# Mutant by Mutant: What a Bacterial Protein Surface Asks of Its Binder

Our target is a DUF1284 domain-containing protein from Bacillales, and our binder is a designed minibinder of 86 residues.

Target sequence: MQRILRGHHILCVHGFQGMGYSPEFVKNMTEIVEEIRNNQMNFPIQVISGLDDVCDKCPNKGDGFCKAFDDHVKELDQRIMEHIGLTHGDLFDKAKLLRLTAEKVEPDDLDVLCAGCSWLSYGVCKEGIKKLKKEYKEKASQEEEQS
Starting binder sequence: PKGMSVSEMIDELERLIDKAEETGDKDDLREFMREMQEAMPDNPFFREFFFGNLGSLYNEGYSKEELKILYRSMKTHFKLYKKANQ

Structure prediction before any mutation:
Amino acid sequence: MQRILRGHHILCVHGFQGMGYSPEFVKNMTEIVEEIRNNQMNFPIQVISGLDDVCDKCPNKGDGFCKAFDDHVKELDQRIMEHIGLTHGDLFDKAKLLRLTAEKVEPDDLDVLCAGCSWLSYGVCKEGIKKLKKEYKEKASQEEEQS
Amino acid sequence: PKGMSVSEMIDELERLIDKAEETGDKDDLREFMREMQEAMPDNPFFREFFFGNLGSLYNEGYSKEELKILYRSMKTHFKLYKKANQ
Repeated sequence: MQRILRGHHILCVHGFQGMGYSPEFVKNMTEIVEEIRNNQMNFPIQVISGLDDVCDKCPNKGDGFCKAFDDHVKELDQRIMEHIGLTHGDLFDKAKLLRLTAEKVEPDDLDVLCAGCSWLSYGVCKEGIKKLKKEYKEKASQEEEQS
Repeated sequence: PKGMSVSEMIDELERLIDKAEETGDKDDLREFMREMQEAMPDNPFFREFFFGNLGSLYNEGYSKEELKILYRSMKTHFKLYKKANQ
């Protein structure tokens, strides 16, 4: 199994709590988020700028572009990917991508990285990032003991 | 619809969502949301969440299980709104 995630969805998956505007989108996003949060699953994730697996069920999806905000969302993808140190087309194991996210992203970075996101004021994405970072701090400490 | 506070509107929406889920008849919910779309032009939170769901409510092709997903999502939006505005 392989997934494709665009830059800003790498962050949004950590704040998802079942919200969305269509049943198809919510079902698709729930499935993807459950896979990402399942510690028994590790799979390749390709990181991109542009339409991804989450967008596949978005009502704004066009043929190869976002009908509403294509250029602006691609810029957001690139900004987030650059912050984490990712390049369009990179392929990572899920576990490695989550560790890089935890290492490179602070909750307060989202004020810049996700500026204009309507969910940012609810705090769900920042709390998701905070939880992810706490989880991976324990893993980093274990690696230091073994080296 | 006119003269309702945000809190009263959320309470009524929750009631109408529960009725739609229990009875399978979403007509009252759709009508109320349409009326509120016309009445609340200046609340950006409700415009983004509330009116975004209206198109899906007019889609007659959703199954009962798909509508349950939508109704749960709508309730989640109100829960997050209430928490953020305490």

Now the site. On the target, the binder meets a loop running from Gln17 to Ser22, the helical stretch that follows it from Pro23 to Lys27, and a second region around Ser118 to Glu127. Cys58 to Asn60 and Ala68 to Phe69 lie at the edge. The surface mixes aromatic side chains, exposed loop backbone and a few charges. The binder covers it mostly with its helix 5, helped by helices 3 and 4 and the loops.

One caution before we start: every structure and every binding result in this talk comes out of a computer model, and none has been measured. Each mutant carries one mutation on the current lead, which at first is the starting design.

## 1. Mutant E66R

Relative to the current lead, E66R is predicted to bind far worse, so Glu66 stays. In the lead, this helix 5 residue of the binder rests against the target's Pro23. With arginine, the model finds no placement it trusts, so there are no new contacts to read. A likely reason is charge: the target's Lys27 is close by, and arginine brings a second positive charge towards it.

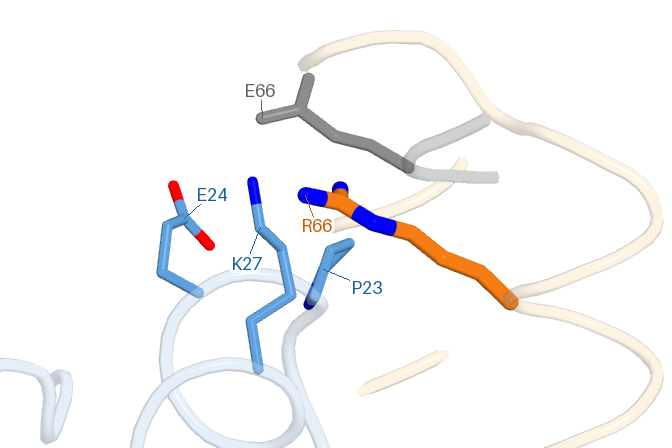
E66R laid onto the earlier design's pose, with the old side chain in gray, the new one in orange and the target's Pro23, Glu24 and Lys27 in blue. Here and below, any dashes link polar atoms that lie close in one sampled model; the description keeps to bonds found in a majority of the models.

## 2. Mutant S73H

In the S73H variant, the binder's hold on the target is predicted to be far weaker, and the lead is unchanged. Ser73, on the binder's helix 5, uses its small side chain to hydrogen-bond to the backbone of the target's Gly20. Histidine leaves the model without a reliable pose. The simplest inference is size: the ring needs room that serine does not.

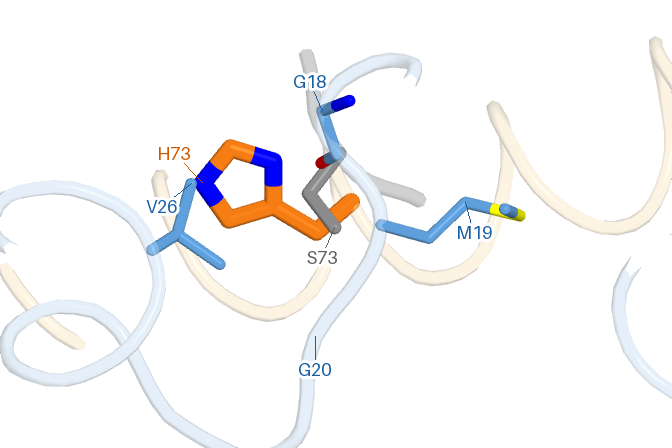
Close-up of S73H with the target's Gly18, Met19, Gly20 and Val26.

## 3. Mutant Y62A

Shown here is the binder carrying Y62A, which is predicted to fall far short of the current lead in binding the target. The lead keeps Tyr62. From its loop, that tyrosine lies against the target's Pro23 and Glu24 and also hydrogen-bonds to Glu24. Alanine is too small to replace the ring and has no hydroxyl, which probably explains much of the loss. The model no longer commits to a binding pose.

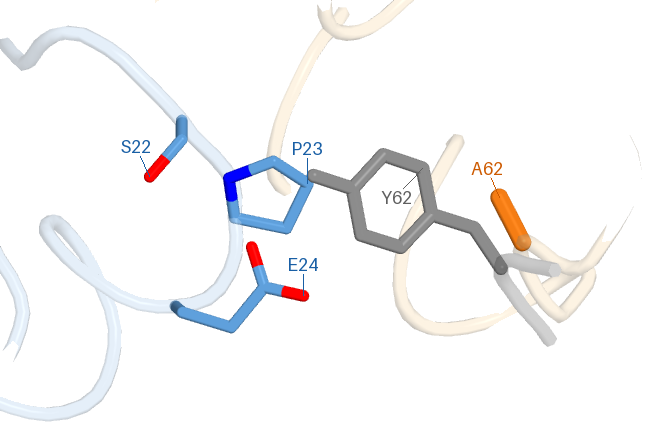
Close-up of Y62A with the target's Ser22, Pro23 and Glu24.

## 4. Mutant L70Q

Incorporating L70Q is predicted to reduce affinity, so Leu70 remains. On helix 5, the binder's Leu70 sits on the target's Pro23. Gln70 still touches Pro23, adds contact with Ser22 and hydrogen-bonds to the Ser22 backbone. Elsewhere, the binder's Glu48 picks up a hydrogen bond and packing with the target's Tyr21, while the binder's His77 loses its contact with that tyrosine. On paper this looks like a gain. Perhaps burying a polar side chain here costs more than the new hydrogen bonds return.

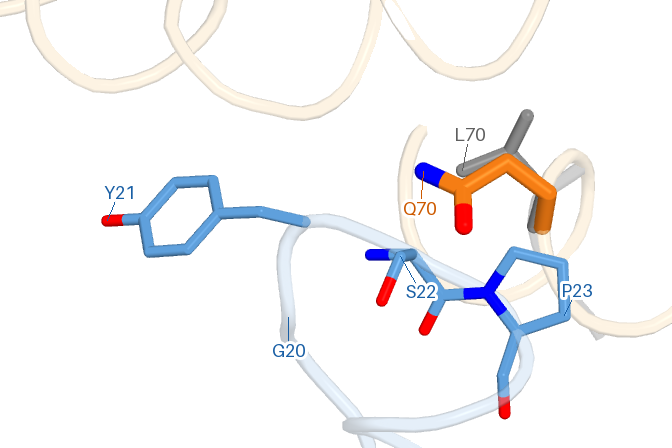
Close-up of L70Q with the target's Gly20, Tyr21, Ser22 and Pro23.

## 5. Mutant S73L

Against the target, the S73L form is expected to perform far worse than the current lead, and it is set aside. We are back at the binder's Ser73 and its hydrogen bond to the Gly20 backbone. Leucine cannot make that bond, and it is bulkier too. Again the model gives no dependable pose. Since histidine also fails here, and it is polar, size looks like the reason common to both.

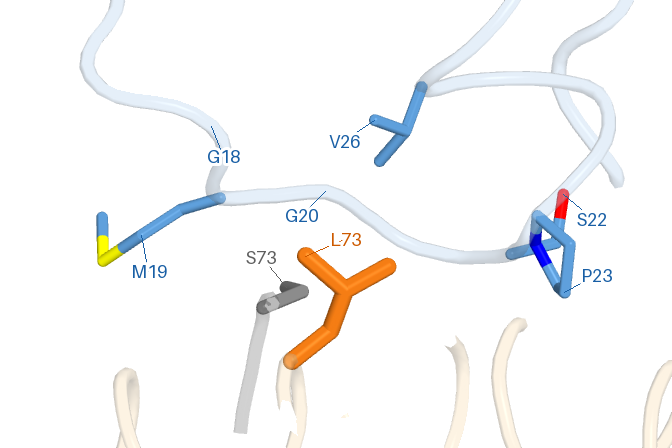
Close-up of S73L with the target's Gly18, Met19, Gly20, Ser22, Pro23 and Val26.

## 6. Mutant S56K

For the log, variant S56K: binder predicted to be far looser than the current lead, and not carried forward. Ser56 is on the binder's helix 4, where its side chain hydrogen-bonds to the backbone of the target's Tyr21. Lysine is much longer and carries a charge, and the modelled complex loses its confident arrangement. Probably a side chain of that length does not fit where serine does.

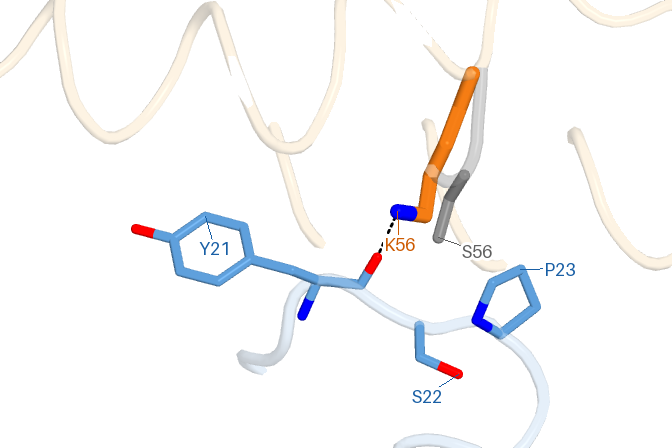
Close-up of S56K with the target's Tyr21, Ser22 and Pro23.

## 7. Mutant E66D

Relative to the current lead, E66D is predicted to bind better, and it becomes the new lead. Asp66 keeps the contact with the target's Pro23 and adds a salt bridge to the target's Lys27. The binder's Leu80 loses its contact with Trp119, evidently a tolerable price. The inference is again charge: a negative group suits the neighbourhood of Lys27, and here the shorter acid is the one modelled as pairing with it.

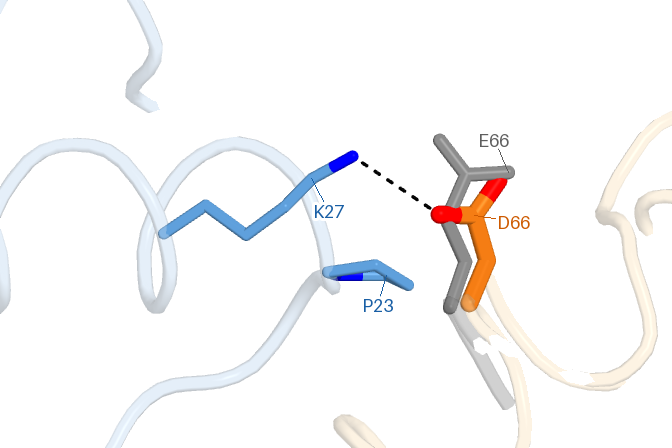
Close-up of E66D with the target's Pro23 and Lys27.

## 8. Mutant G52M

In the G52M variant, the binder's hold on the target is predicted to be weaker, so Gly52 stays. This loop glycine hardly meets the target, just grazing Tyr21. Met52 reaches Gly20, Tyr21 and Trp119, and the binder's Leu80 regains Trp119. More contact, yet a worse prediction, and the contacts do not say why. One possibility is that the loop needs glycine's flexibility.

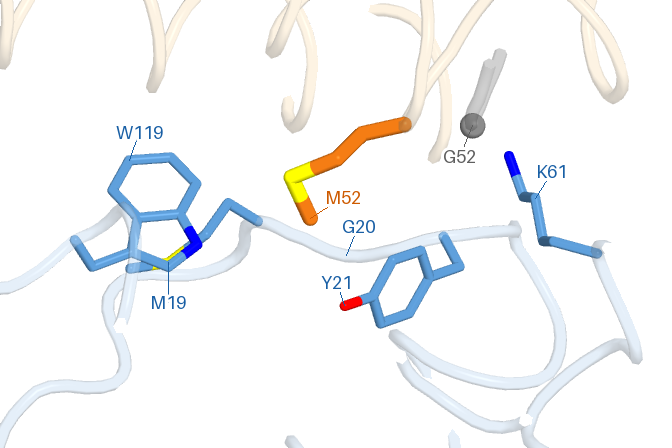
Close-up of G52M with the target's Met19, Gly20, Tyr21, Lys61 and Trp119.

## 9. Mutant G52R

Shown here is the binder carrying G52R, which is predicted to underperform the current lead, so Gly52 stays once more. Arg52 lies against the target's Tyr21, a fuller contact than glycine makes. As with methionine, the added touch does not pay. Two very different side chains give the same verdict, which fits the idea that the loop favors having no side chain here.

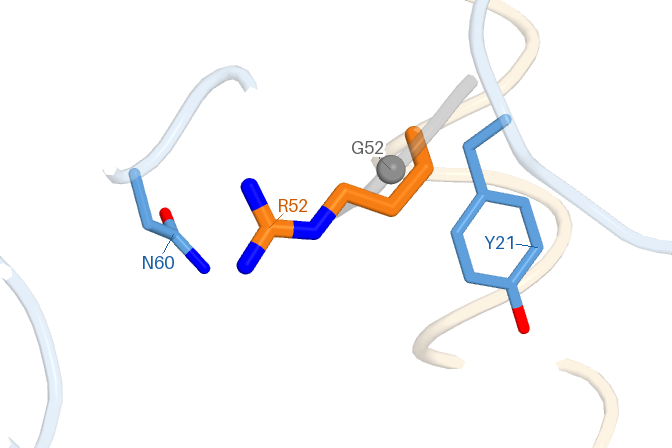
Close-up of G52R with the target's Tyr21 and Asn60.

## 10. Mutant Y62E

Incorporating Y62E is predicted to reduce affinity, and the lead keeps Tyr62. The tyrosine's packing on the target's Pro23 and Glu24 disappears, as does its hydrogen bond to Glu24. In their place, Glu62 sets a negative charge near Glu24, and the binder's Asp66 now also sits close to that same acid. Repulsion between like charges is the natural inference.

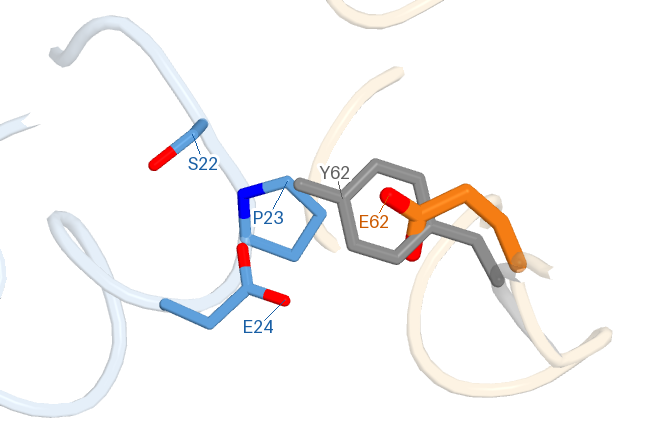
Close-up of Y62E with the target's Ser22, Pro23 and Glu24.

## 11. Mutant Y62F

Against the target, the Y62F form is expected to perform worse than the current lead, so it is dropped. This mutation is close to a clean test of the hydroxyl. Phe62 still packs on the target's Pro23 and Glu24, but the hydrogen bond to Glu24 is gone. That lost bond is the likely cause: the ring alone does not do the whole job.

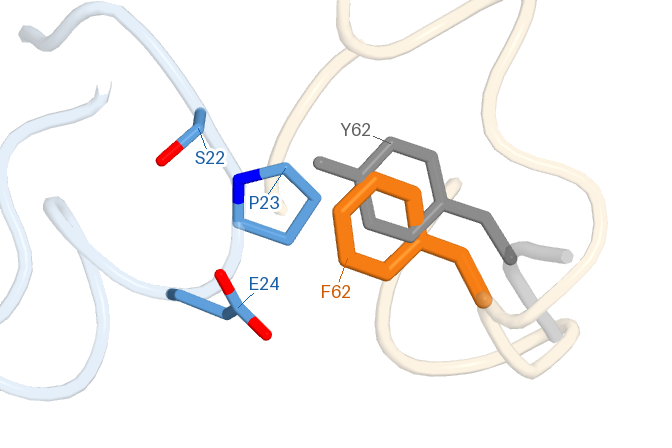
Close-up of Y62F with the target's Ser22, Pro23 and Glu24.

## 12. Mutant S73L

For the log, variant S73L, now tried on the lead with Asp66: binder predicted to be far looser than the current lead. Ser73 stays. The serine's hydrogen bond to the target's Gly20 backbone is again what leucine gives up, and again no trustworthy pose emerges. The change at position 66 has not made room for a larger side chain, if size is indeed the problem.

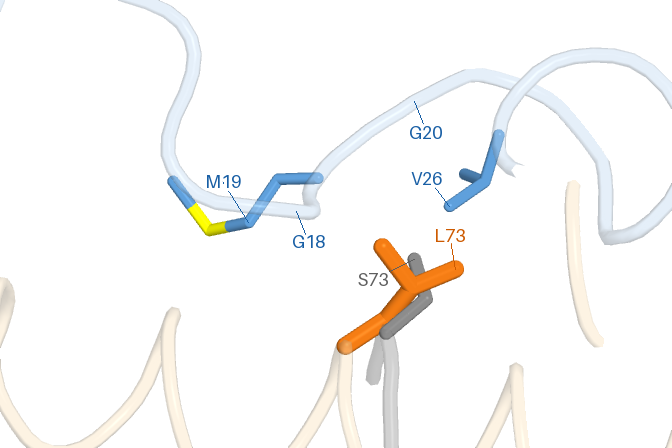
Close-up of S73L with the target's Gly18, Met19, Gly20 and Val26.

## 13. Mutant S73N

Relative to the current lead, S73N is predicted to bind far worse, and Ser73 is retained. Asparagine is polar and could in principle hydrogen-bond as serine does with the target's Gly20 backbone. Still, the model cannot place the complex with confidence. Histidine, leucine and asparagine share one feature, being larger than serine, so a tight fit remains the best inference.

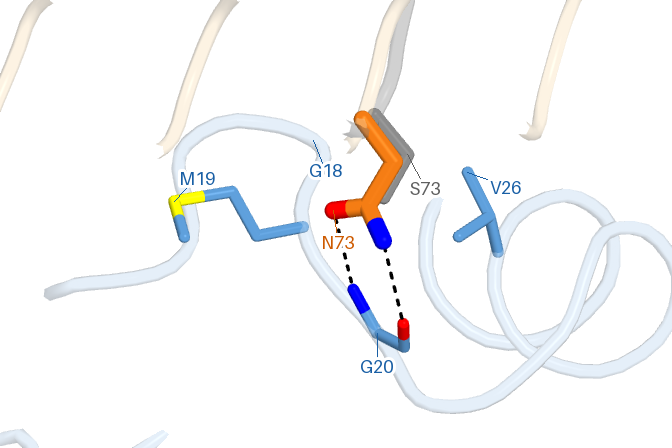
Close-up of S73N with the target's Gly18, Met19, Gly20 and Val26.

## 14. Mutant E48I

In the E48I variant, the binder's hold on the target is predicted to be stronger, and Ile48 joins the lead. On helix 3, the binder's Glu48 packs on the target's Ser118 and hydrogen-bonds to it. Isoleucine keeps the packing and gives up the bond. A plausible reading is that this spot, close to the target's aromatic residues, prefers a greasy side chain to a charged one.

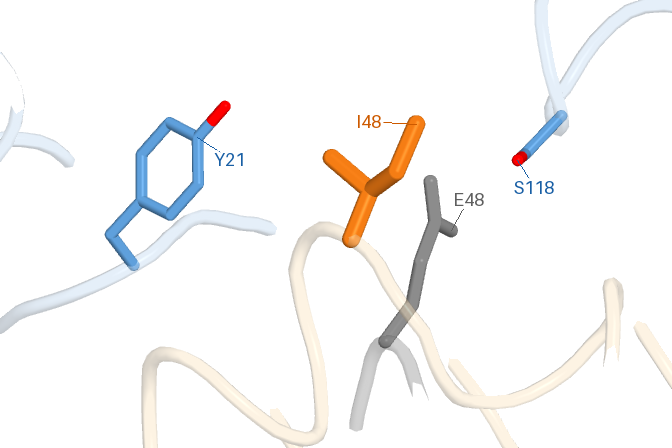
Close-up of E48I with the target's Tyr21 and Ser118.

## 15. Mutant S56N

Shown here is the binder carrying S56N, which is predicted to do far worse than the current lead, so Ser56 stays. Asn56 preserves the hydrogen bond to the backbone of the target's Tyr21. What goes is a neighbour's bond, from the side chain of the binder's Asn53 to the Gly20 backbone. Possibly the larger side chain nudges helix 4 out of its best position.

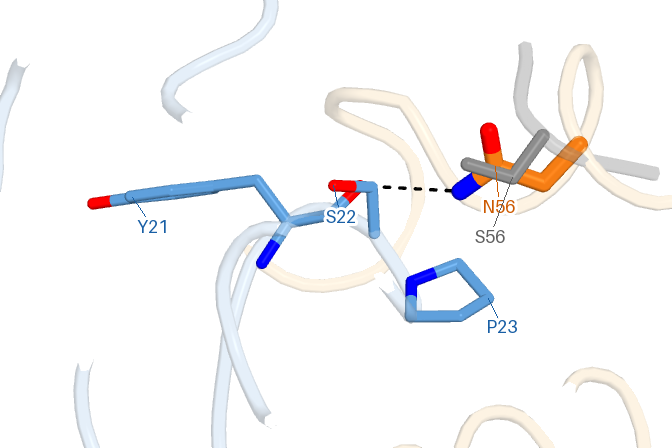
Close-up of S56N with the target's Tyr21, Ser22 and Pro23.

## 16. Mutant K83R

Incorporating K83R is predicted to boost affinity, and Arg83 enters the lead. Lys83, on the binder's helix 5, forms a salt bridge with the target's Glu127, and Arg83 forms the same one. The listed contacts therefore do not explain the gain. Arginine's broader charged group may simply hold an acid better, but that is a general tendency, not something seen here.

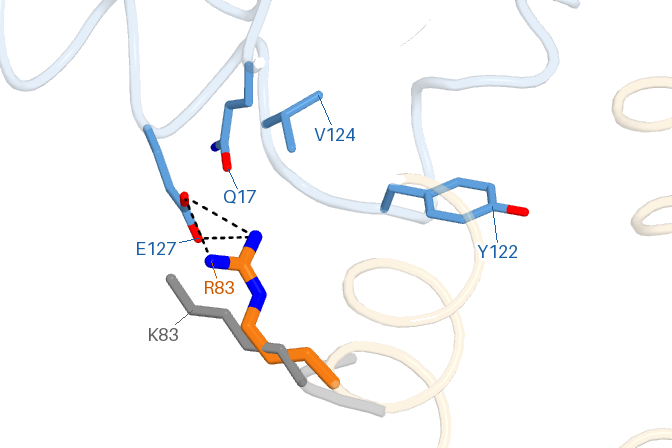
Close-up of K83R with the target's Gln17, Tyr122, Val124 and Glu127.

## 17. Mutant I48E

Against the target, the I48E form is expected to perform worse than the current lead, which keeps Ile48. This is the earlier change at position 48 run backwards. Ile48 packs on the target's Ser118 and Trp119. Glu48 instead hydrogen-bonds to Tyr21 and Ser118 and packs on Tyr21. The binder's Arg83 gains a hydrogen bond to the Tyr122 backbone, while its Leu80 loses Met19. Greasy contact again seems worth more here than polar bonds.

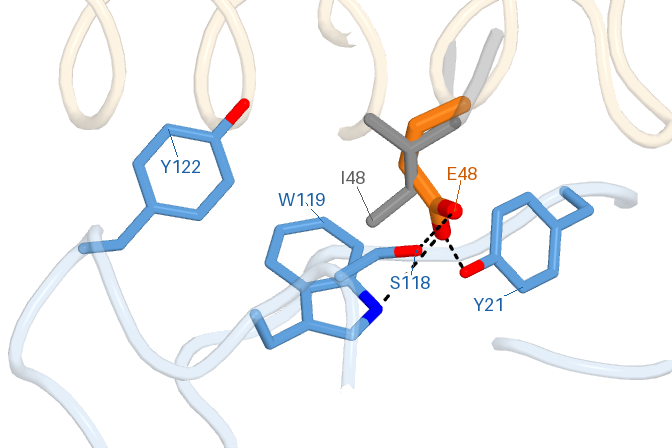
Close-up of I48E with the target's Tyr21, Ser118, Trp119 and Tyr122.

## 18. Mutant S56N

For the log, variant S56N on the updated lead: binder predicted to be far looser than the current lead, and Ser56 remains. The hydrogen bond to the target's Tyr21 backbone survives, but contact with Ser22 does not. Nearby, the binder's Phe51 loses Cys58 and Asn60, and Asn53 loses its backbone-to-backbone bond with Tyr21. New contacts from the binder's Ile69 to Pro23 and Ser73 to the Gly20 backbone do not compensate. Asparagine's extra size probably disturbs this closely fitted corner.

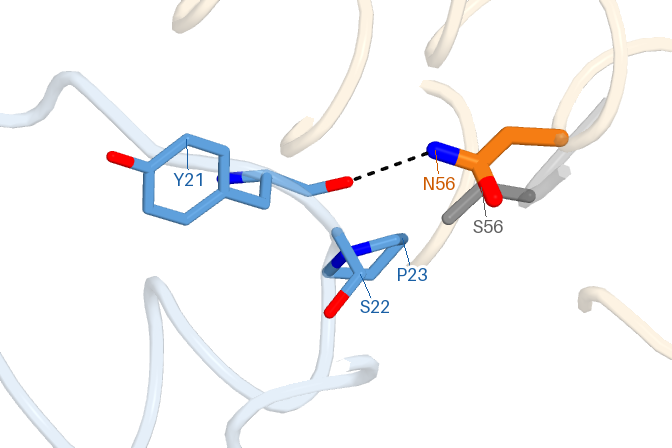
Close-up of S56N with the target's Tyr21, Ser22 and Pro23.

## 19. Mutant Y62F

Relative to the current lead, Y62F is predicted to bind worse, so Tyr62 stays. Phe62 keeps the target's Pro23 but loses both the packing and the hydrogen bond with Glu24. The binder's Ser73 and Arg83 gain hydrogen bonds to the backbones of Gly20 and Tyr122, without rescuing the prediction. The missing hydroxyl is once more the likely reason.

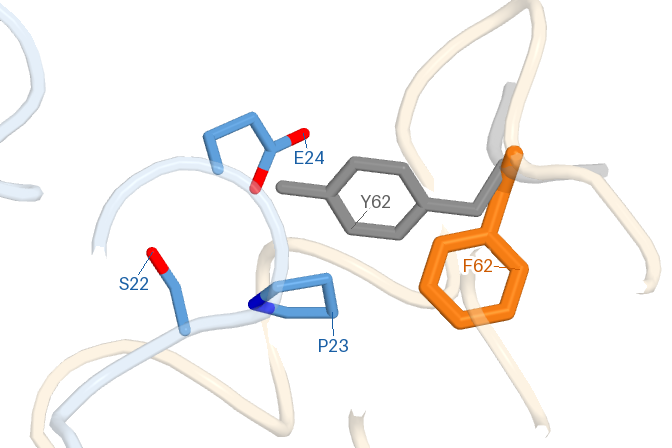
Close-up of Y62F with the target's Ser22, Pro23 and Glu24.

## The best design

The overall best is the lead as it now stands: the starting design with E48I/E66D/K83R. It is predicted to bind far better than the start, with a confidently modelled interface.

Final binder sequence: PKGMSVSEMIDELERLIDKAEETGDKDDLREFMREMQEAMPDNPFFRIFFFGNLGSLYNEGYSKEDLKILYRSMKTHFKLYKRANQ

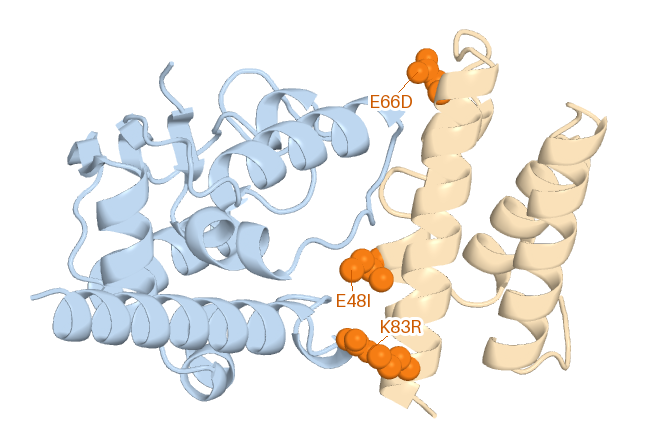
The whole final complex, with the target in pale blue, the binder in pale orange and the side chains that differ from the start as orange spheres.

## What this target wants from a binder

The predictions favor a binder that matches each part of this surface with its own chemistry. Beside the target's Pro23 and Glu24, position 62 wants a tyrosine, ring and hydroxyl together: alanine, glutamate and phenylalanine all lose ground. Near Lys27, position 66 wants a negative charge, with aspartate ahead of glutamate and arginine far behind. Against Pro23, position 70 favors leucine over glutamine, though only that one swap was tried.

By the target's Ser118 and Trp119, position 48 prefers isoleucine to glutamate, a result that holds in both directions. Facing Glu127, position 83 does better with arginine than lysine, for reasons the contacts leave open.

Where the binder meets the loop around Gly20 and Tyr21, small is best. Positions 56 and 73 favor serine, and every larger replacement tried is predicted to be far worse. At 73, the fit may matter more than the hydrogen bond, because the final model shows Ser73 packing on Met19 without that bond. Position 52 favors glycine, even though larger side chains touch more of the target.

Other binder residues, such as Phe51, Ile69 and Leu80, also make contacts in the final model, but no mutation tests them. What to avoid, then, is bulk at the tight serines, a side chain at the loop glycine, negative charge beside Glu24 and positive charge beside Lys27. And an added contact or hydrogen bond is not, by itself, a reason to expect tighter binding.